# Designing a minibinder for a bacterial lipoprotein

The target is a bacterial lipoprotein, or possibly one domain of it.

Target sequence: MKLPAAGLAVTLACASAPTRDPGNCATPADRAEVLQIQVGWNRTDVPGRPPVADASRPSRDVRQAESLAKDLLAQCRNGASMESLQDRYSEVPAGSVVVGRQAKVPFKTVALCLRENECALVRSSLAFHVVKRIG

Starting binder: MEEKRLKAIFRAKDGKEAILRFAENATDPKSIKAIASDSKRMKEAGKAVLEIGKAILEKKLKEKLSTEEWIDYLNADLFKYAKEKGLKFEMEEE

Backbone model:
């Protein structure tokens, strides 16, 4: 069903109750173990900077990366195997990452605030990160 | 205000490692240093990640990337290298 631009009666039905915001929890953990999927985009569209051709980057733009990352987030929340999703889509190594308070990763704050088995989406300066806490 | 220093750690399954060390606000590619365990594999990794680190810092300077952007860029490229070489990768504040 196509929504009208105003999002009439469907807005409340399509707007799931907002889940908690993991980036703003009251008591972050000291450590978390997560699985993450990195979905990047090309950087030829960075405003105020010269375009830089970079064949080592994905061909997708930021809108396509966001669309893919949101789909992967939904799959994560629906119980899809994160290992399978990592193998198919992730730009970084499969397996888990342990995040402590000293870690220097873009999803640190979210990871330390996620509940176990909770999935979230984080945007960094060049990628979207789908993150699932497993410990 | 004290300068934040970071380390990027690459570990093989046998526990040997290479480590790249640099300042978060670095402006000189020569300030980036690497050390590696005494094995051919890890010495090669140390050399390779040093070259990646210098290249990304040069990109930061040329494109005037913010601190956040260049660290995110570096994180992504080093993760990609680690995946290609079967190494575990972590970046940490010192």

Every structure and outcome here comes from computer prediction, with nothing measured at the bench.

## Around the binder's two helices

We begin with Lys64→Gly + Trp70→Phe, in a binder loop and helix 2. Neither original residue holds a steady contact with the target. Predicted affinity increases, and this becomes the template, the design we build on. Gly64 grazes target Arg49 and Phe70 makes no lasting contact, so the contacts offer little explanation.

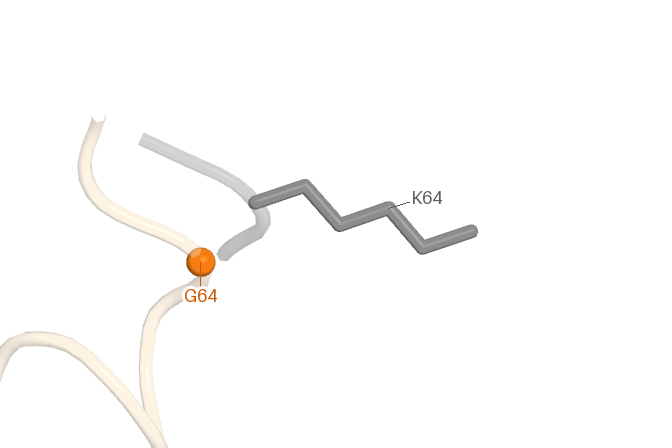
Lys64→Gly, with no target residue near enough to draw; close-ups show old side chains in gray, new ones in orange and target residues in blue. Each close-up shows one of several predicted models, with close polar atoms joined by dashes; the discussion ignores those that don't recur across predictions.

Next comes Glu63→Gln + Lys80→Glu. In helix 1, Glu63 has a backbone hydrogen bond with target Arg49; in helix 2, Lys80 rests on target Pro93. The modelled interface deteriorates, and the template stays. Gln63 only brushes Arg49 and Glu80 loses the proline, and either loss could be responsible.

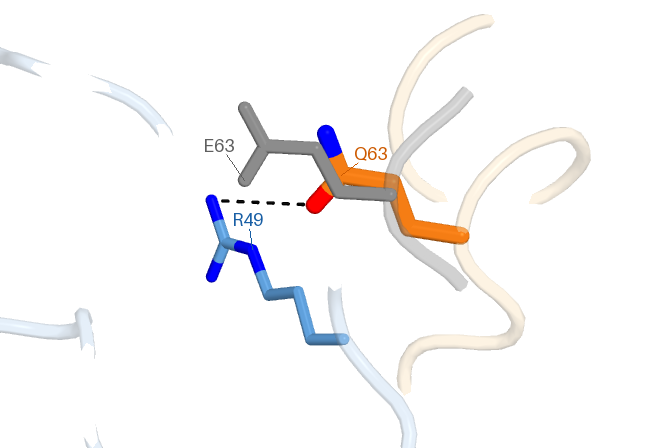
Glu63→Gln beside target Arg49.

## Strand 4 and helix 2

Met91→Ser alters binder strand 4, where the methionine lies against target Lys104 and pairs with it backbone to backbone. Predicted affinity decreases sharply, so we keep methionine. The complex can no longer be modelled reliably. Serine has the same backbone, which suggests that the long nonpolar side chain is what secures the pairing.

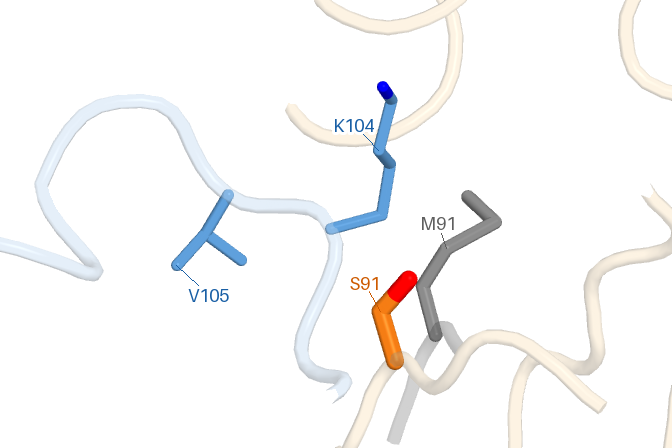
Met91→Ser with target Lys104 and Val105.

In helix 2 we try Glu69→Arg + Phe79→His. Glu69 forms a salt bridge with target Arg43, and Phe79 covers target Val92 and Val97. The modelled interface deteriorates badly, and the pair is dropped. No dependable arrangement emerges, but both changes look costly: arginine would face another positive charge, and histidine is a polar partner for valines.

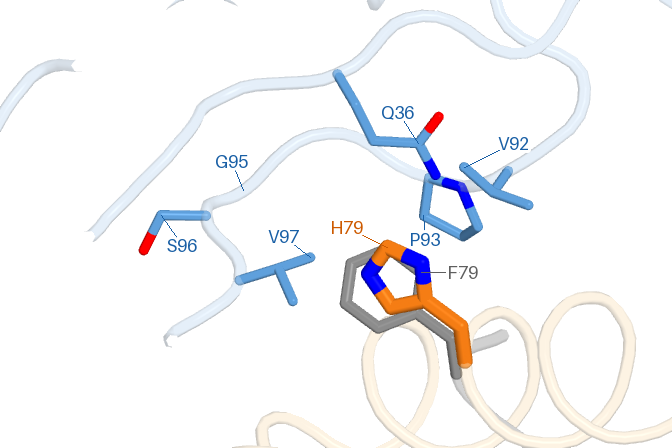
Phe79→His near target Val92, Pro93 and Val97.

Now take Tyr73→Met + Glu93→Asp. Tyr73, in helix 2, leans on target Arg43 and Leu126. Glu93, in strand 4, pairs with the backbone of target Gln102 and makes a salt bridge to Lys104. Predicted affinity decreases, leaving the template as it was. Met73 retains only Leu126, and the shorter Asp93 keeps the pairing without the salt bridge. Those losses apparently outweigh binder Lys83's new contacts with target Ala94 and Gly95.

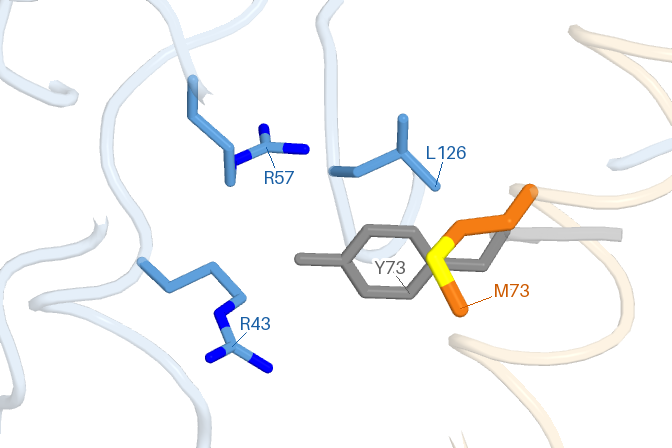
Tyr73→Met among target Arg43, Arg57 and Leu126.

Glu69→Asp + Tyr73→Ser shortens both of these binder neighbors of target Arg43. The modelled interface deteriorates, and we discard the variant. Its placement is uncertain, but aspartate may fall short of the arginine, and serine cannot cover Leu126 as a ring does.

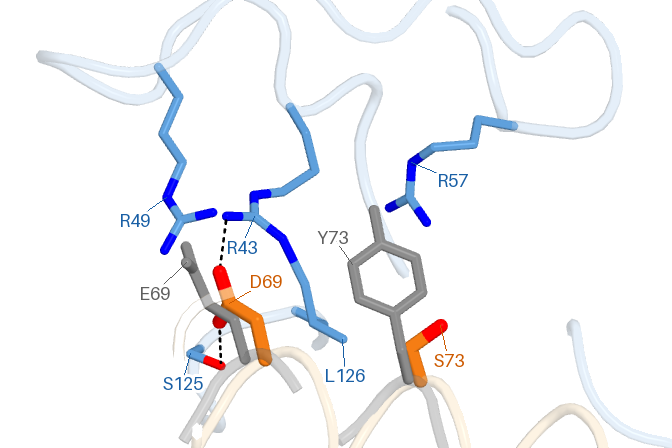
Glu69→Asp + Tyr73→Ser near target Arg43, Arg49, Arg57, Ser125 and Leu126.

The following round is Lys62→His + Tyr73→Pro. Lys62, in helix 1, has no stable target partner, while Tyr73 still meets target Arg43 and Leu126. We see a large decrease in predicted affinity and keep the template. The binder finds no convincing position, plausibly because proline both removes the aromatic ring and disrupts helical hydrogen bonding.

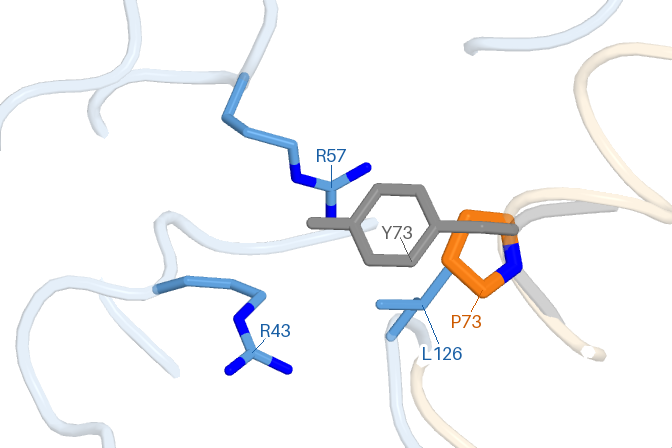
Tyr73→Pro, laid onto the earlier design's pose, with target Arg43, Arg57 and Leu126.

With Leu65→Asp + Tyr73→Trp, we replace a loop leucine that skims target Arg43 and enlarge the ring lying on Arg43 and Leu126. The modelled interface deteriorates severely, so neither is kept. The docking is again unreliable. Tyrosine may have just the size and shape for this spot, although each of its replacements comes with another substitution that could share the blame.

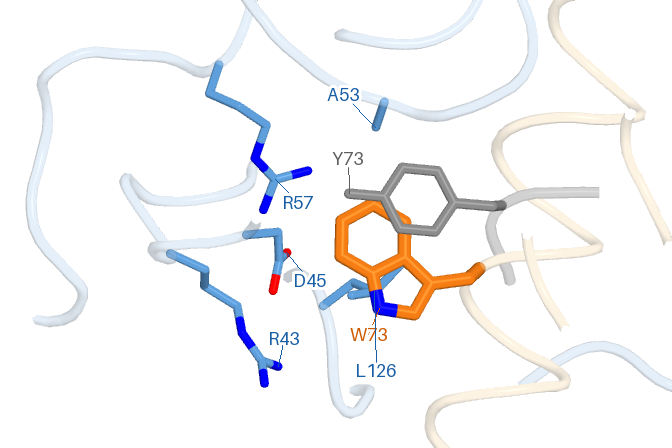
Tyr73→Trp near target Arg43, Arg57 and Leu126.

## Target Lys104 and the Ser125 loop

Lys4→Glu + Glu24→Ser changes two binder loop residues near target Lys104: Lys4 puts a like charge beside it, and Glu24 makes a salt bridge to it. Predicted affinity is essentially unchanged, and the template stands. Glu4 now forms a salt bridge to Lys104 while Ser24 lets go, so one acid seems to stand in for the other.

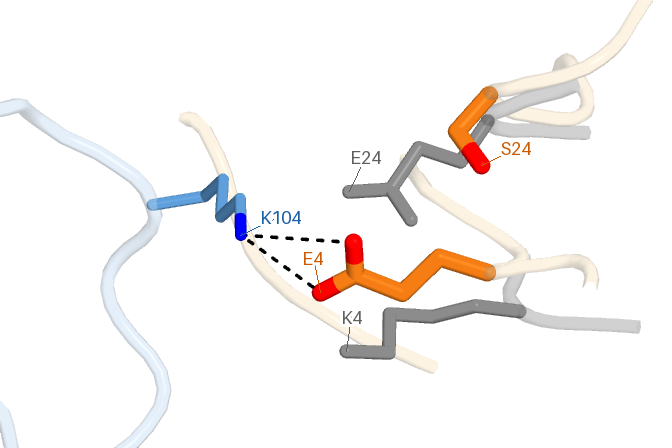
Lys4→Glu + Glu24→Ser around target Lys104.

Then we have Ala48→Asp + Glu68→Lys. Ala48, in helix 1, makes no regular target contact; Glu68, in helix 2, sits against target Ser125. Predicted affinity decreases, and we set these aside. Lys68 only glances off target Ser124 and Ser125, and Asp48 gains no partner. The looser fit may matter, as may an effect of Asp48 on the binder's fold.

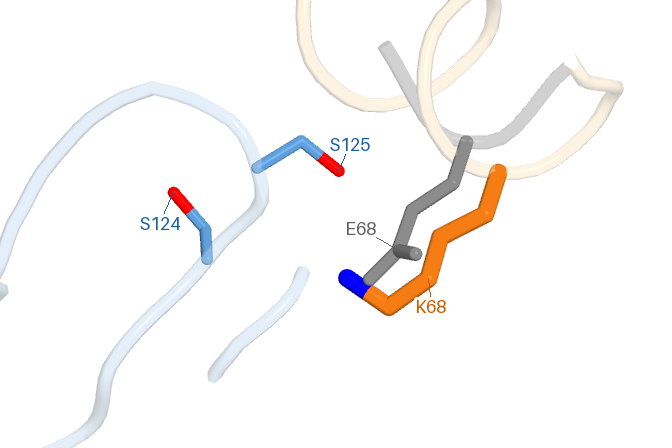
Glu68→Lys beside target Ser124 and Ser125.

Consider Glu63→Gln + Asp72→Leu. Glu63 has its backbone bond with target Arg49. Asp72, in helix 2, hydrogen-bonds to the backbone and side chain of target Ser125 and touches Leu126. The modelled interface deteriorates steeply, and the template holds. There is no trustworthy complex to inspect. Gln63 also appeared in a milder setback, so suspicion falls on leucine, whose side chain cannot hydrogen-bond.

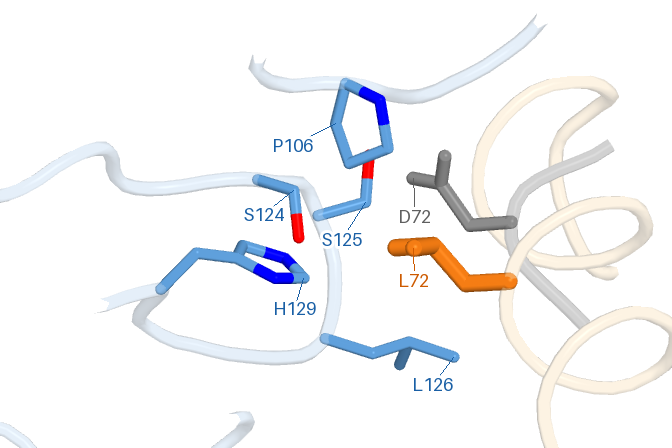
Asp72→Leu near target Ser124, Ser125 and Leu126.

## Target Arg43 and Asp54

Lys62→Glu + Glu69→Trp replaces a lysine with no steady contact and the glutamate bridging to target Arg43. Predicted affinity decreases greatly, and both are rejected. The binding geometry is unresolved. Arginine, aspartate and tryptophan at 69 have all accompanied losses, consistent with a need for glutamate's charge and reach, though none is tested alone.

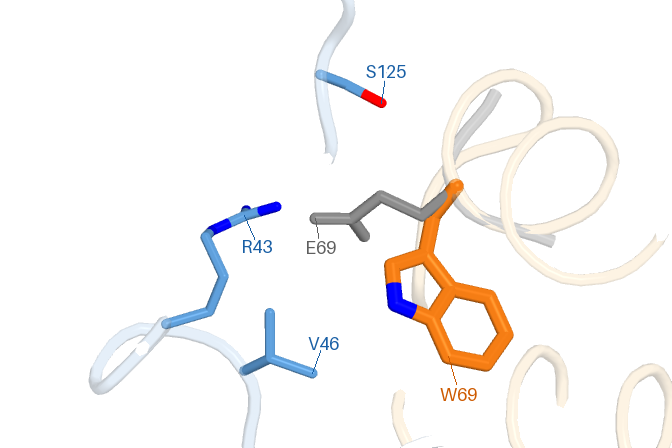
Glu69→Trp with target Arg43, Val46 and Ser125.

We turn to Lys59→Leu + Ala76→Arg. Lys59, in helix 1, makes a salt bridge with target Asp54, while Ala76, in helix 2, lightly touches target Gln38 and Val92. The modelled interface improves, giving us a new template. Leu59 releases Asp54 and Arg76 takes over, despite the like charge of target Arg57 nearby. Binder Lys83 also gains a hydrogen bond to the backbone of target Ala94. Helix 2 may be the better place from which to reach Asp54.

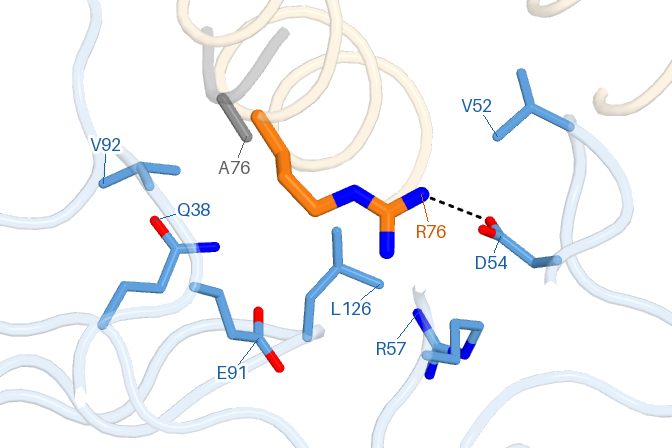
Ala76→Arg among target Gln38, Asp54, Arg57 and Val92.

## The binder's strands and their surroundings

Our next pair is Glu58→Arg + Glu92→Leu. Glu58, in helix 1, has no persistent target contact, and Glu92, in strand 4, just brushes target Gln102, Ala103 and Lys104. Predicted affinity increases, and both enter the template. Their contacts are much as before, and binder Lys83 loses its bond to target Ala94, so the contacts leave this gain unexplained.

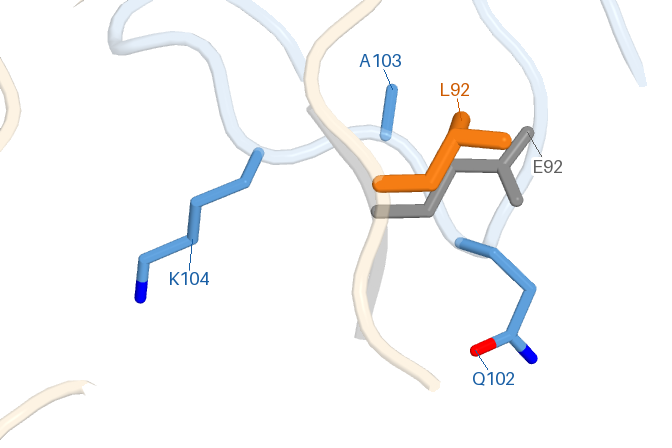
Glu92→Leu alongside target Gln102, Ala103 and Lys104.

Asn75→Asp + Met91→Leu changes two binder partners of target Lys104. Asn75, in helix 2, hydrogen-bonds to its backbone, and Met91 pairs with it and lies against it. The modelled interface deteriorates heavily, and we retain the template. No reliable binding mode remains. Aspartate lacks asparagine's side-chain hydrogen-bond donor, and leucine, like serine earlier, may lack methionine's reach.

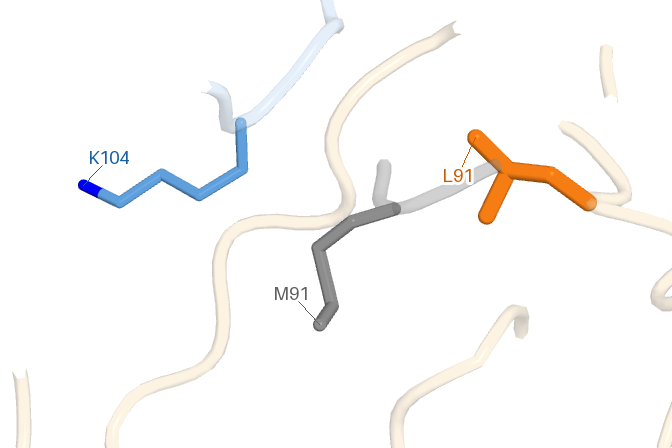
Met91→Leu, laid onto the earlier design's pose, beside target Lys104.

In Glu24→Gln + Leu92→Phe, we change the loop glutamate that bridges to target Lys104 and the leucine that skims target Gln102 through Lys104. Predicted affinity decreases, so the pair goes no further. Gln24 offers Lys104 a neutral hydrogen bond, and Phe92 settles on Gln102. The added packing probably fails to repay the lost charge attraction.

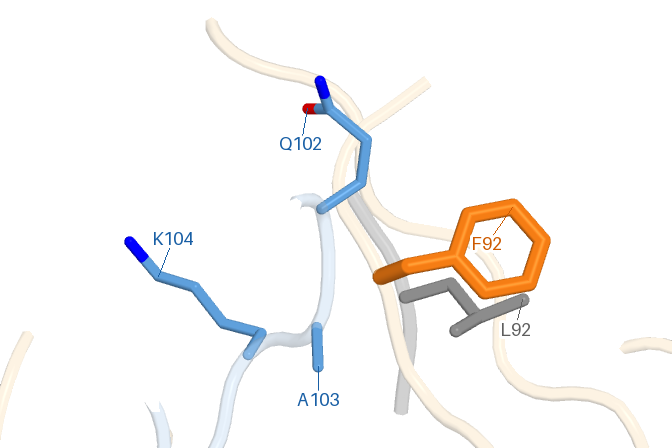
Leu92→Phe with target Gln102, Ala103 and Lys104.

Leu6→Ile + Glu24→Asn alters a strand 1 leucine resting on target Lys104, along with that same glutamate. The modelled interface deteriorates by a wide margin, and the template is unchanged. Ile6 still meets Lys104, but Asn24 does not, and binder Glu68 slips off target Ser125. The missing salt bridge, with no Glu4 to replace it, is a likely factor, though isoleucine's different branching may contribute.

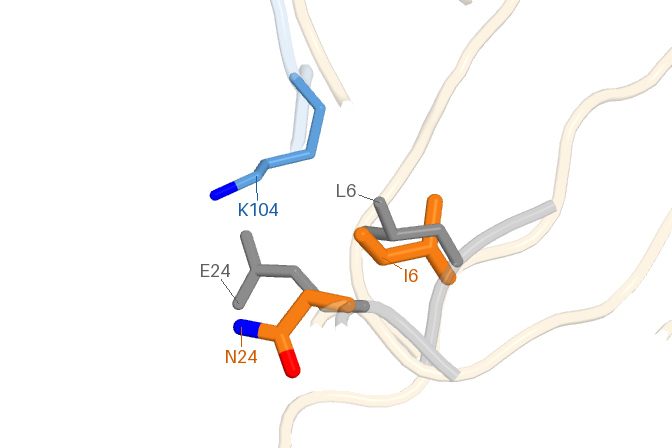
Leu6→Ile + Glu24→Asn around target Lys104.

Ile35→Ser changes a residue in binder strand 3 that has no steady contact with the target. Predicted affinity increases, and serine joins the template. It makes no lasting contact either, so the benefit is presumably indirect.

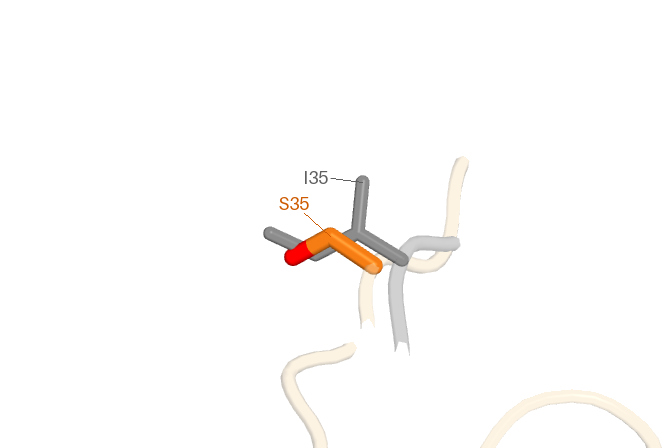
Ile35→Ser, with no target residue close enough to draw.

## What this target wants

The best design carries Ile35→Ser + Glu58→Arg + Lys59→Leu + Lys64→Gly + Trp70→Phe + Ala76→Arg + Glu92→Leu. Its interface is confidently modelled, and its predicted affinity is far above that of the start.

Final binder: MEEKRLKAIFRAKDGKEAILRFAENATDPKSIKASASDSKRMKEAGKAVLEIGKAILRLKLKEGLSTEEFIDYLNRDLFKYAKEKGLKFEMLEE

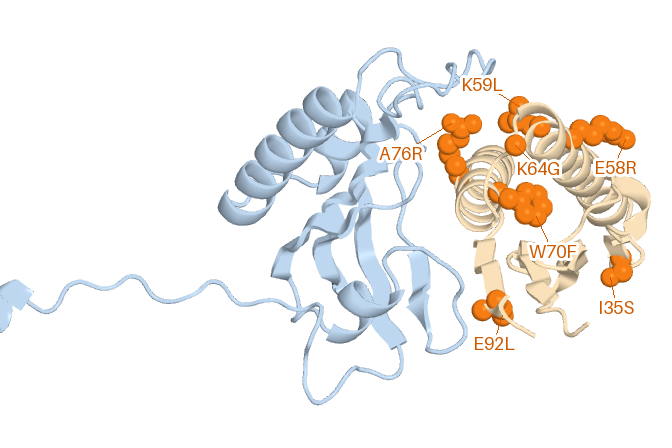
The final complex, with the target in pale blue, the binder in pale orange and side chains that differ from the start as orange spheres.

The predictions favor surrounding target Lys104. Binder Leu6, Ile71 and Met91 supply nonpolar packing, Glu24 and Glu93 supply negative charge, and Asn75 bonds to its backbone. Strand 4 pairs with the target backbone at Gln102 and Lys104. Methionine at 91 has the most direct support, since replacing it alone with serine is so costly.

Along helix 2, they favor glutamate at 69 for target Arg43 and Arg49, Glu68 and hydrogen-bonding Asp72 for target Ser125, and tyrosine at 73 for target Leu126 and Asp54. Arginine at 76 reaches target Asp54 and Ser56. Phe79 covers target Val92, Pro93 and Val97, with Lys80 and Lys83 also resting on that proline.

Positions with little target contact are worth exploring, though their effects are hard to explain. With the caution that most substitutions come in pairs, the predictions argue against shortening or neutralizing the acids that form salt bridges without supplying a replacement, removing Asp72's hydrogen bonds, putting proline in helix 2, or reshaping Tyr73, Phe79 and Met91.